# Substitutions in a minibinder against YddE

The target was the putative isomerase YddE.

Target sequence: MQVTIVHACLRDGRGGSPTAVMEEAPLTDAERRRVPALAGTSHAVFVSAPEAALRFFTTEGELPACGHGTIAALAFLAEAQVHRTTLRTSRRTFTGRADQEKDHITASFDAGPVDLREPTAAELDLVLPALGAGVLTHGARVAAMGRPRLLIPVATRAALSALAPDFERLRAACDELGLLGCYVYSAPEHSGRVAARMFAPSIGVPEDVANANSTACLAAHLAGQGITVDMGDSLGSPATITAATRPGPTVVLGGTARIARTFQLP

Starting binder sequence: MRELRYRLLAVLYNHGRSISERASLREMIRYLEELIEFLEERVRRGDDDEDTREFIRRLKDLLREVREERMEEGEDD

A model of the two together, with the target as the first chain:
């Protein structure tokens, strides 16, 4: 079977999150779960081109949504000359678009809505100690686009880089609270530039290189002009995601991508 | 060593090597070695690009850090 590796959410034309993309085929879910390991990626995306349906898998199972996987799928479709489409997932339908550039593909899609609420003291008491020193004790929000996650500010990029979460403790807290994980972000620069790290231990993801869905949640929380978010530096895989709010509860997520190669799975 | 374990888990997961957070350091090292070999084999077959070569270098650096920390703690020779 043919697999295409897409580097989604590039940082200045390099890096990004490698993602396996395949045309949908009559596979079992067990077979779909094997693709990430065989491809050397965290995620696999299965695209039903006629219907523009997307399914997302990790080694742990199917996910209802994957933002960088959607960017990867849009890049894959752009190579097949599909530059605008209505995408379908198990959760929703939404518009996506991609423009072919000389060296990369620029893609974006409509996300949201994002539900926001204040965290409880109990939630913060369980989560903040697991993240360690350096996170701010105020300004956190719970944001849901699908599963809820905590958005937690830190004062500086240096404080963000220094975080070393207690993975087992964070997972236990998130499992107890029904949280996907924590998205920790630096104070926005005047340009809208932000650094962030996504910890999703409840689904077996200690840290995600790039997490577009959580970036959409941040954009909704900050409720201003668009943001450009740098992720993945802690893992040596720098990635950048853009997000901007639109009238209504819509967020436009964007990123650049490059198709690296195509190969056959055994 | 807790910080190195975290980095190992995150890197391995992001490249399709999901293992238990309770796995031994020896097991994590084995998975890291397997990932490096997987990538080196792809380079040998012509799936070579600068991002892949840079990533292999970073993984080898990580492996060296883990081995040095393990020896400083007296867990293995």

All structures and effects on binding described here were computed predictions, not measurements.

## H15N

The H15N variant was a keeper, predicted to bind better than the starting design, and it became the reference for the next comparison. In the binder's first helix, His15 had only grazed target Pro18, Gly40, Thr41 and Ser42, and the smaller Asn15 brushed just Thr41 and Ser42. Hydrogen bonds from binder Asn14 and Arg17 to the backbone of target Ser42 and Ala37, respectively, also disappeared. The contacts did not explain the gain.

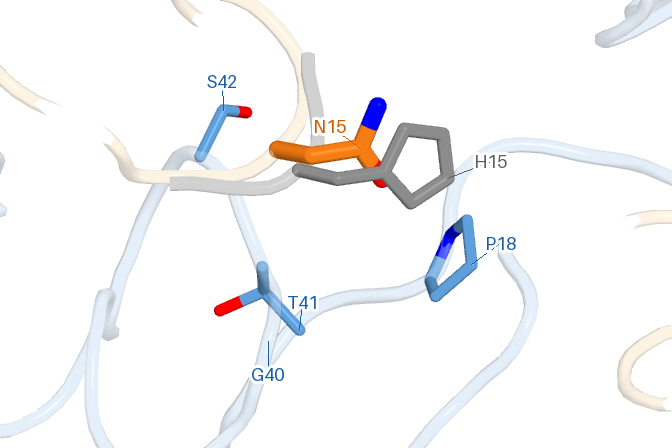
H15N near target Pro18, Gly40, Thr41 and Ser42, with the old side chain in gray, the new one in orange and target residues in blue. In every panel, a dashed line is a polar contact in that particular model; only those that persist from model to model count as bonds in the text.

## D51P

After D51P, the binder was predicted to hold the target more loosely than the reference did. Asp51, in the binder's third helix, had formed a salt bridge with target Arg14 and a hydrogen bond to the backbone of target Gly15. The variant could not be placed reliably on the target, so there were no new contacts to interpret. Proline lacks a backbone NH and may have disturbed the helix. The substitution was dropped.

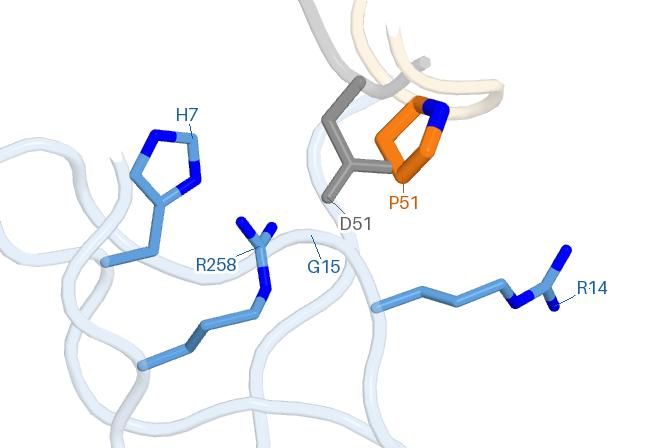
D51P with target His7, Arg14, Gly15 and Arg258.

## N14D

Against the reference, N14D was logged as far worse in predicted binding and was discarded. Asn14, in the binder's first helix, had hydrogen-bonded to the backbone of target Glu207 and Val209 while resting against Val209. With Asp14, no dependable binding geometry emerged.

Aspartate has nearly the shape of asparagine, but it carries a negative charge and lacks the amide NH2 that donates hydrogen bonds. Losing that donor, and bringing a charge near target Glu207 and Asp208, probably spoiled the match.

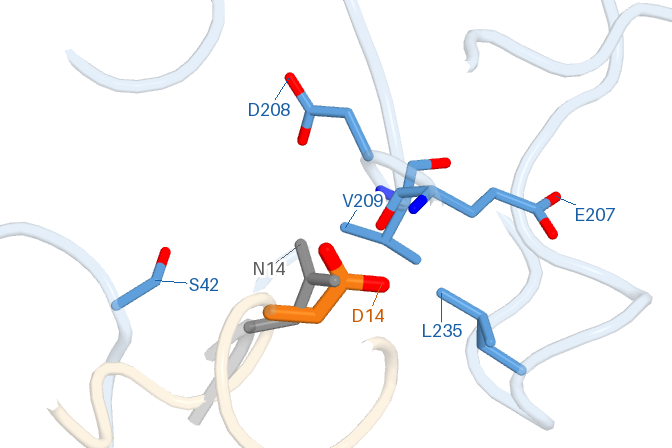
N14D, laid onto the earlier design's pose, with target Ser42, Glu207, Asp208, Val209 and Leu235.

## D51H

Predicted binding worsened with D51H, and the reference was retained. Histidine put a bulkier, mostly neutral ring where binder Asp51 had engaged target Arg14 and Gly15. The modelled placement was too uncertain to show what the ring did there.

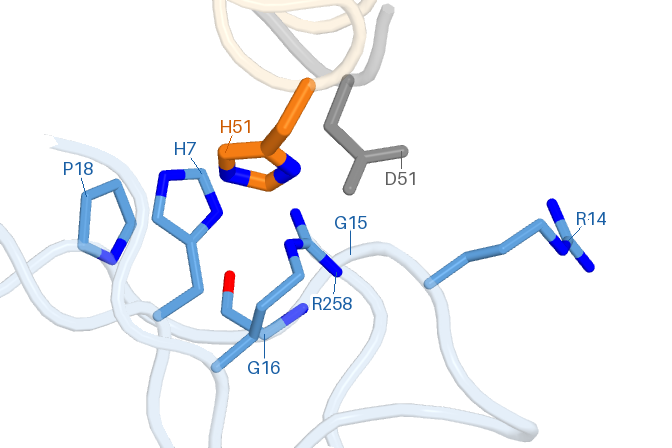
D51H among target His7, Arg14, Gly15, Gly16, Pro18 and Arg258.

## D51Q

The computed effect of D51Q on binding was detrimental. Glutamine could in principle hydrogen-bond to target Gly15 as binder Asp51 had, but the variant gave no trustworthy complex in which to check this. Hydrogen-bonding ability alone was apparently not enough, and the substitution was not kept.

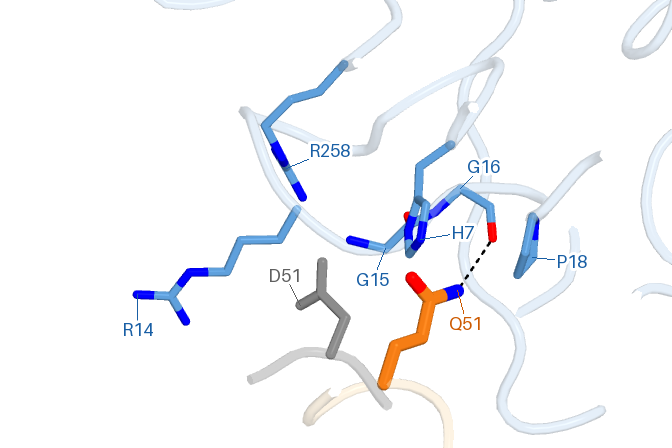
D51Q beside target His7, Arg14, Gly15, Gly16, Pro18 and Arg258.

## D51E

The D51E variant was dropped, as it was predicted to bind worse than the reference. Glutamate preserved the charge with which binder Asp51 had paired with target Arg14, adding only a methylene group, yet its position on the target was again uncertain. This suggested that a negative charge was not sufficient to make a side chain fit here.

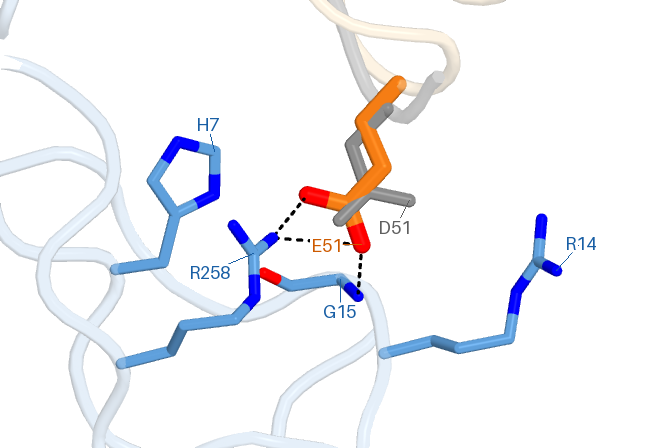
D51E with target His7, Arg14, Gly15 and Arg258.

## R58F

After R58F, the binder was expected to grip the target more tightly than the reference did. Arg58, in the binder's third helix, had lain against target Gly236 and hydrogen-bonded to its backbone. Phe58 gave up that bond but covered Leu235 as well as Gly236, and binder Val11 also came into contact with target Leu235.

A flat aromatic ring suits the exposed backbone of a glycine and the hydrocarbon of a leucine. The gain plausibly came from a small hydrophobic cluster joining the binder's first and third helices to this target loop. H15N/R58F became the reference.

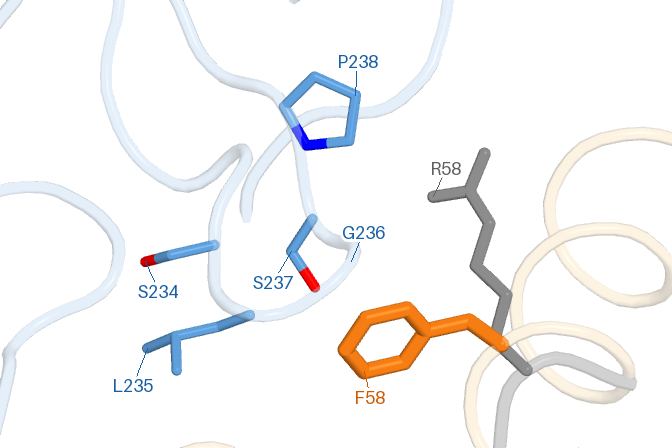
R58F beside target Ser234, Leu235, Gly236, Ser237 and Pro238.

## D51I

Compared with the reference, D51I was logged as better in predicted binding. Binder Asp51 had leaned on target Arg14, formed salt bridges with Arg14 and Arg258, and hydrogen-bonded to the Gly15 backbone. Ile51 replaced these with nonpolar contact against target His7 and Gly15. Elsewhere, hydrogen bonds appeared from binder Ser18 to target Thr59 and from binder Asp49 to target His7.

The salt bridges were therefore dispensable. A compact, branched hydrocarbon may have fitted this surface without the cost of stripping water from a polar group. The earlier substitutions at position 51 had been made before Phe58 was present, so they were not strictly comparable. H15N/D51I/R58F became the reference.

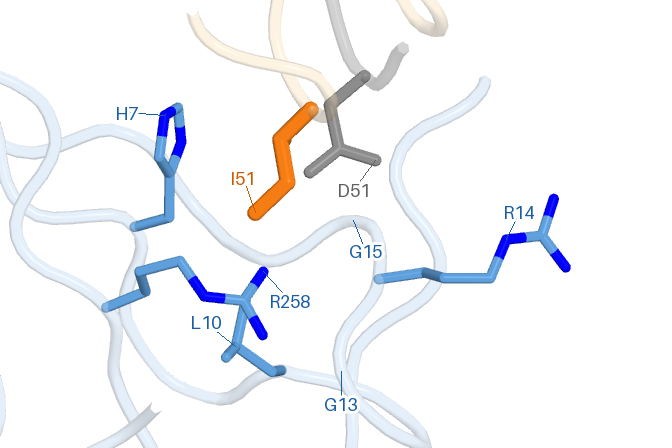
D51I among target His7, Leu10, Gly13, Arg14, Gly15 and Arg258.

## D47E

Predicted binding held about level with D47E. In the loop before the binder's third helix, Asp47 had rested against target Arg261 and formed a salt bridge with it. The longer Glu47 lay against target Phe263 instead. Either the exchange was roughly even or neither contact mattered much. Asp47 was retained.

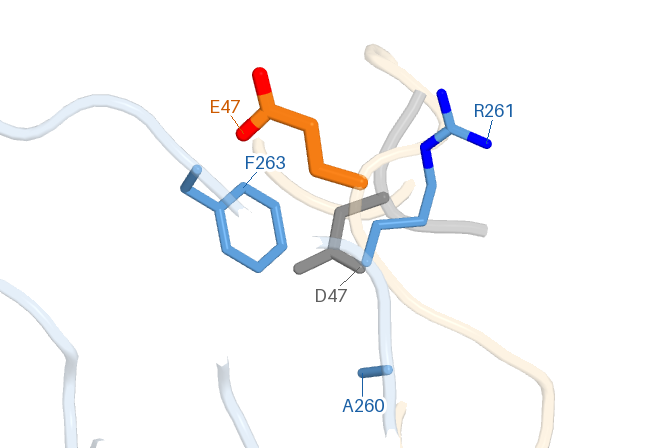
D47E near target Ala260, Arg261 and Phe263.

## E54D

The modelled effect of E54D on binding was neutral. Glu54, in the binder's third helix, had formed a salt bridge with target Arg14, and the shorter Asp54 still reached it, perhaps because the flexible arginine could adjust. Binder Ile51 gained contact with target Arg14, while binder Tyr6 lost contact with target Pro206. The reference was unchanged.

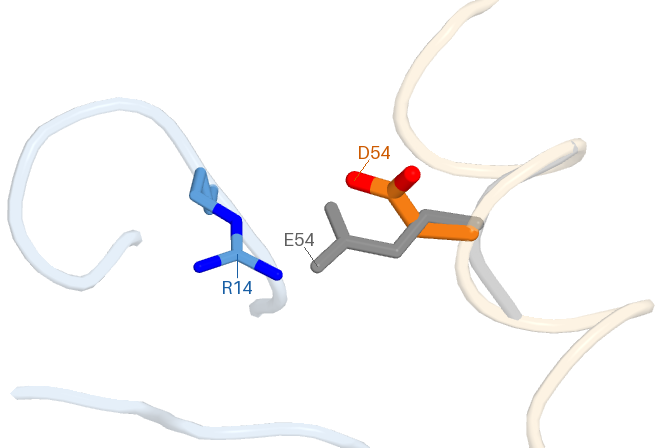
E54D with target Arg14.

## R7S

The R7S variant was predicted to bind worse and was set aside. From the binder's first helix, Arg7 had reached the backbone of target Ser234 with a hydrogen bond, whereas Ser7 merely skimmed target Leu235. Binder Ser18 also lost its hydrogen bond to target Thr59, and binder Asp47 its salt bridge to target Arg261. Serine was probably too short to span the gap to Ser234, and the distant losses may have reflected a small shift of the whole binder.

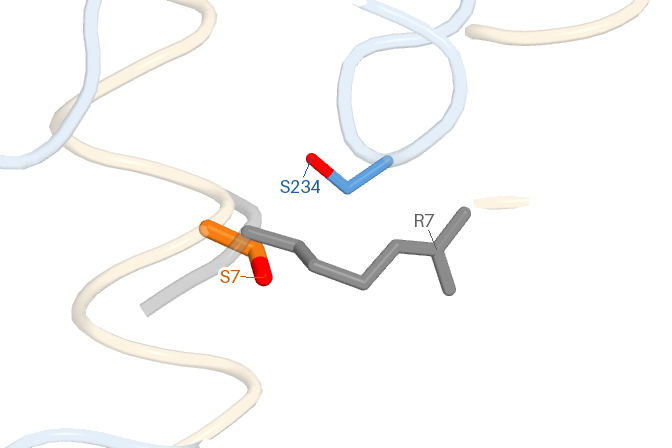
R7S with target Ser234.

## N14Y

After N14Y, the binder was predicted to hold the target far more loosely than the reference did. Tyr14 touched target Ser42, Val205, Asp208 and Val209, hydrogen-bonded to Asp208, and made a main-chain hydrogen bond with Ser42. However, the bonds from binder Asn14 to the backbone of target Glu207 and Val209 were gone, as was the bond from binder Asp49 to target His7.

Broader contact did not compensate. Together with N14D, this suggested that the site depended on a small, neutral amide matched to the target backbone. Asn14 stayed.

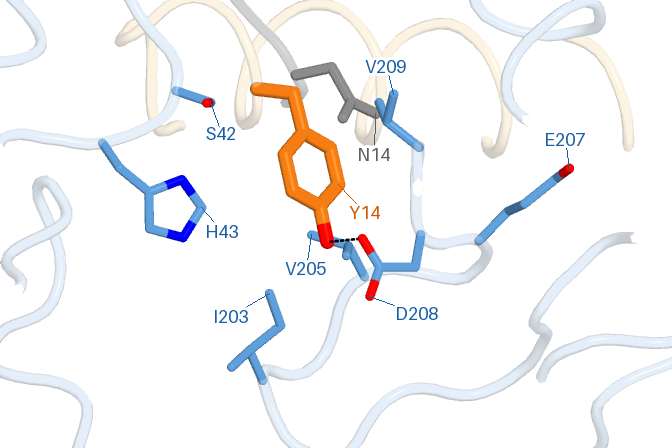
N14Y among target Ser42, Val205, Glu207, Asp208 and Val209.

## A10L

Set against the reference, A10L came out far worse in computed binding and was rejected. Ala10, in the binder's first helix, had nestled against target Pro206, Glu207 and Leu235, and Leu10 met the same residues. The losses lay elsewhere: binder Tyr6 left target Pro206, binder Asn14 lost its hydrogen bond to the backbone of target Val209, and binder Ser18 lost its bond to target Thr59.

Binder positions 6, 10 and 14 lay on successive turns of one helical face. A larger side chain in the middle probably wedged that face away from the target.

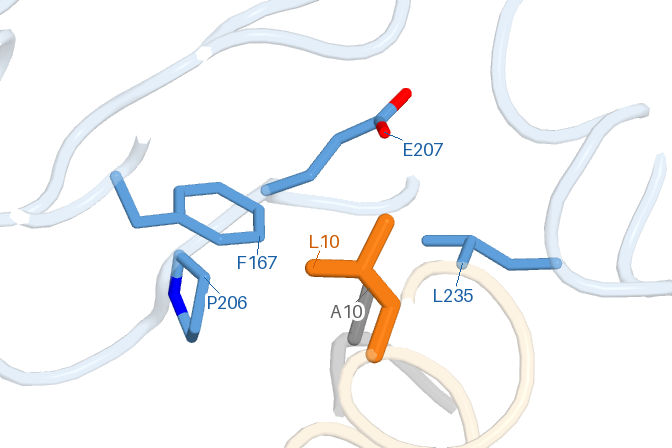
A10L with target Phe167, Pro206, Glu207 and Leu235.

## I51Q

Modelled binding worsened with I51Q. Like Ile51, binder Gln51 lay against target His7 and Gly15, and it added hydrogen bonds to His7 and the Gly15 backbone. Meanwhile, binder Asp49 lost its own bond to target His7, and binder Ser18 switched from target Thr59 to Glu60.

The new bonds may not have repaid the cost of taking an amide out of water. Glutamine had now fallen short of both aspartate and isoleucine at this position, and Ile51 was kept.

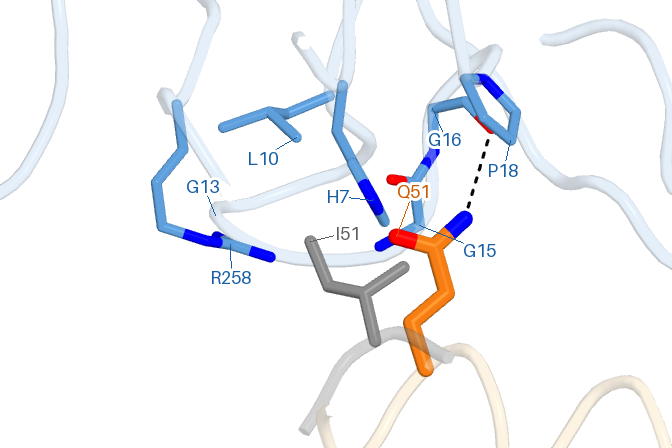
I51Q among target His7, Leu10, Gly15, Pro18 and Arg258.

## E21D

The predicted effect of E21D on binding was neutral. In the loop after the binder's first helix, Asp21 preserved the salt bridge that Glu21 had made with target Arg171. It also came close to the negatively charged target Glu168, with no evident net penalty. The substitution was not carried forward.

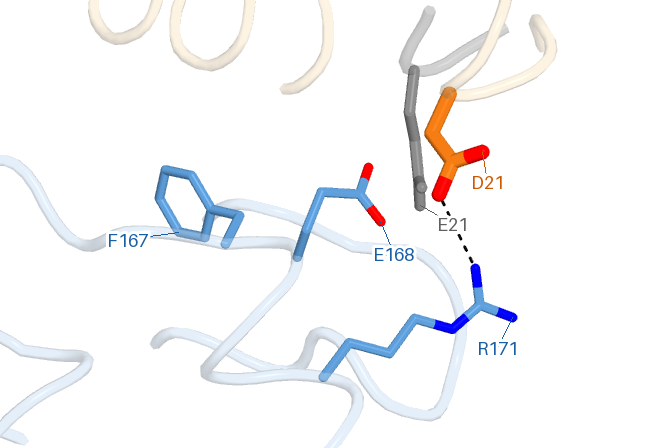
E21D near target Phe167, Glu168 and Arg171.

## D48E

The D48E variant brought no predicted gain or loss in binding. Neither aspartate nor glutamate at this binder loop position made lasting contact with the target. The neighboring binder Asp47 lost its salt bridge to target Arg261, which, as with D47E, suggested that this bridge contributed little. The reference stood.

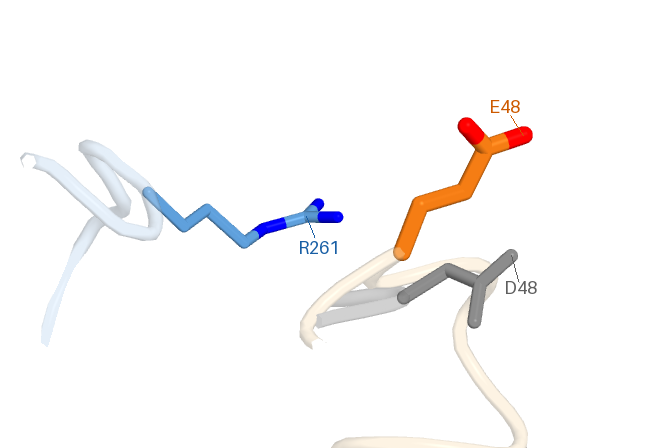
D48E with target Arg261.

## S18F

After S18F, the binder was predicted to hold the target more tightly than the reference did. Ser18, in the loop after the binder's first helix, had hydrogen-bonded to target Thr59. Phe18 instead spread across target Pro36, Ala37 and Thr59. Binder Tyr13 also gained contact with target Ser42, and binder Arg42 gained a backbone hydrogen bond to target Arg261.

The proline ring and the methyl groups of alanine and threonine offered a nonpolar patch. Covering it was probably worth more than the serine's hydrogen bond, which had come and gone between variants. S18F was kept.

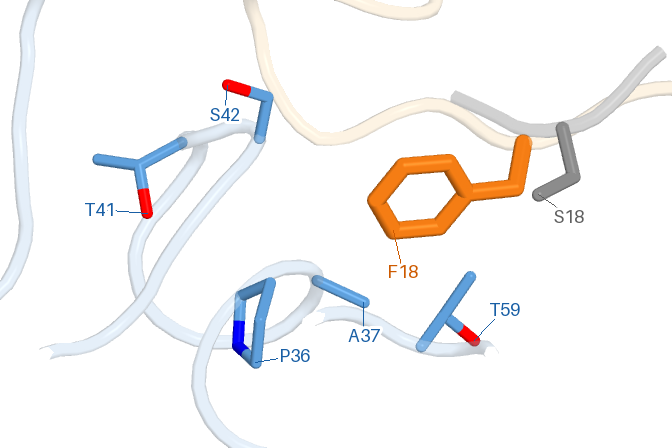
S18F beside target Pro36, Ala37, Thr41, Ser42 and Thr59.

## H15N/S18F/D51I/R58F

The best design overall carried H15N/S18F/D51I/R58F. It was predicted to bind far better than the starting design, and its interface was modelled with confidence.

Final binder sequence: MRELRYRLLAVLYNNGRFISERASLREMIRYLEELIEFLEERVRRGDDDEITREFIRFLKDLLREVREERMEEGEDD

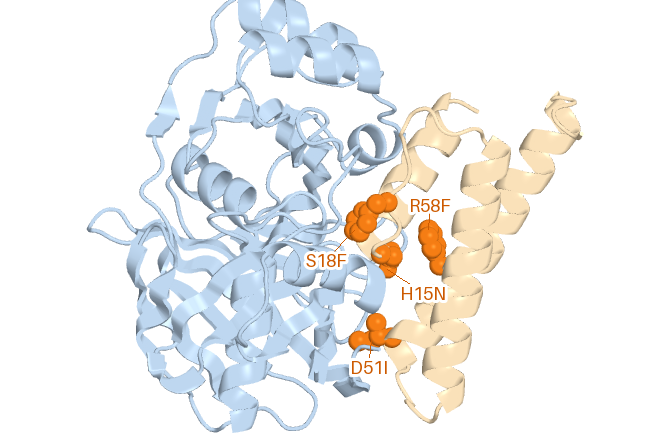
The whole final complex, with the target in pale blue, the binder in pale orange and the H15N/S18F/D51I/R58F side chains as orange spheres.

## What the predictions favored against YddE

The predictions favored a first helix seated closely against the target loop from Val205 to Val209. The most sensitive binder positions tested were Ala10, where a small side chain appeared necessary, and Asn14, whose neutral amide bonded to the target backbone. The long Arg7 was preferred to serine, and Asn15 to histidine, the latter for no clear reason. Binder Tyr6, Val11 and Tyr13 also lined this face but were not varied.

Around that helix, the predictions favored hydrophobic binder side chains where the target offered a surface to cover: Phe18 on target Pro36, Ala37 and Thr59; Ile51 on target His7, Gly15 and Arg258; and Phe58 on target Leu235 and Gly236. Each replaced a residue that had made polar bonds. Binder positions 21, 47, 48 and 54 accepted aspartate or glutamate about equally.

For predicted binding, the changes to avoid in the binder were added bulk at position 10, an acid or a large ring at 14, a short side chain at 7, and proline, histidine, glutamine or glutamate at 51.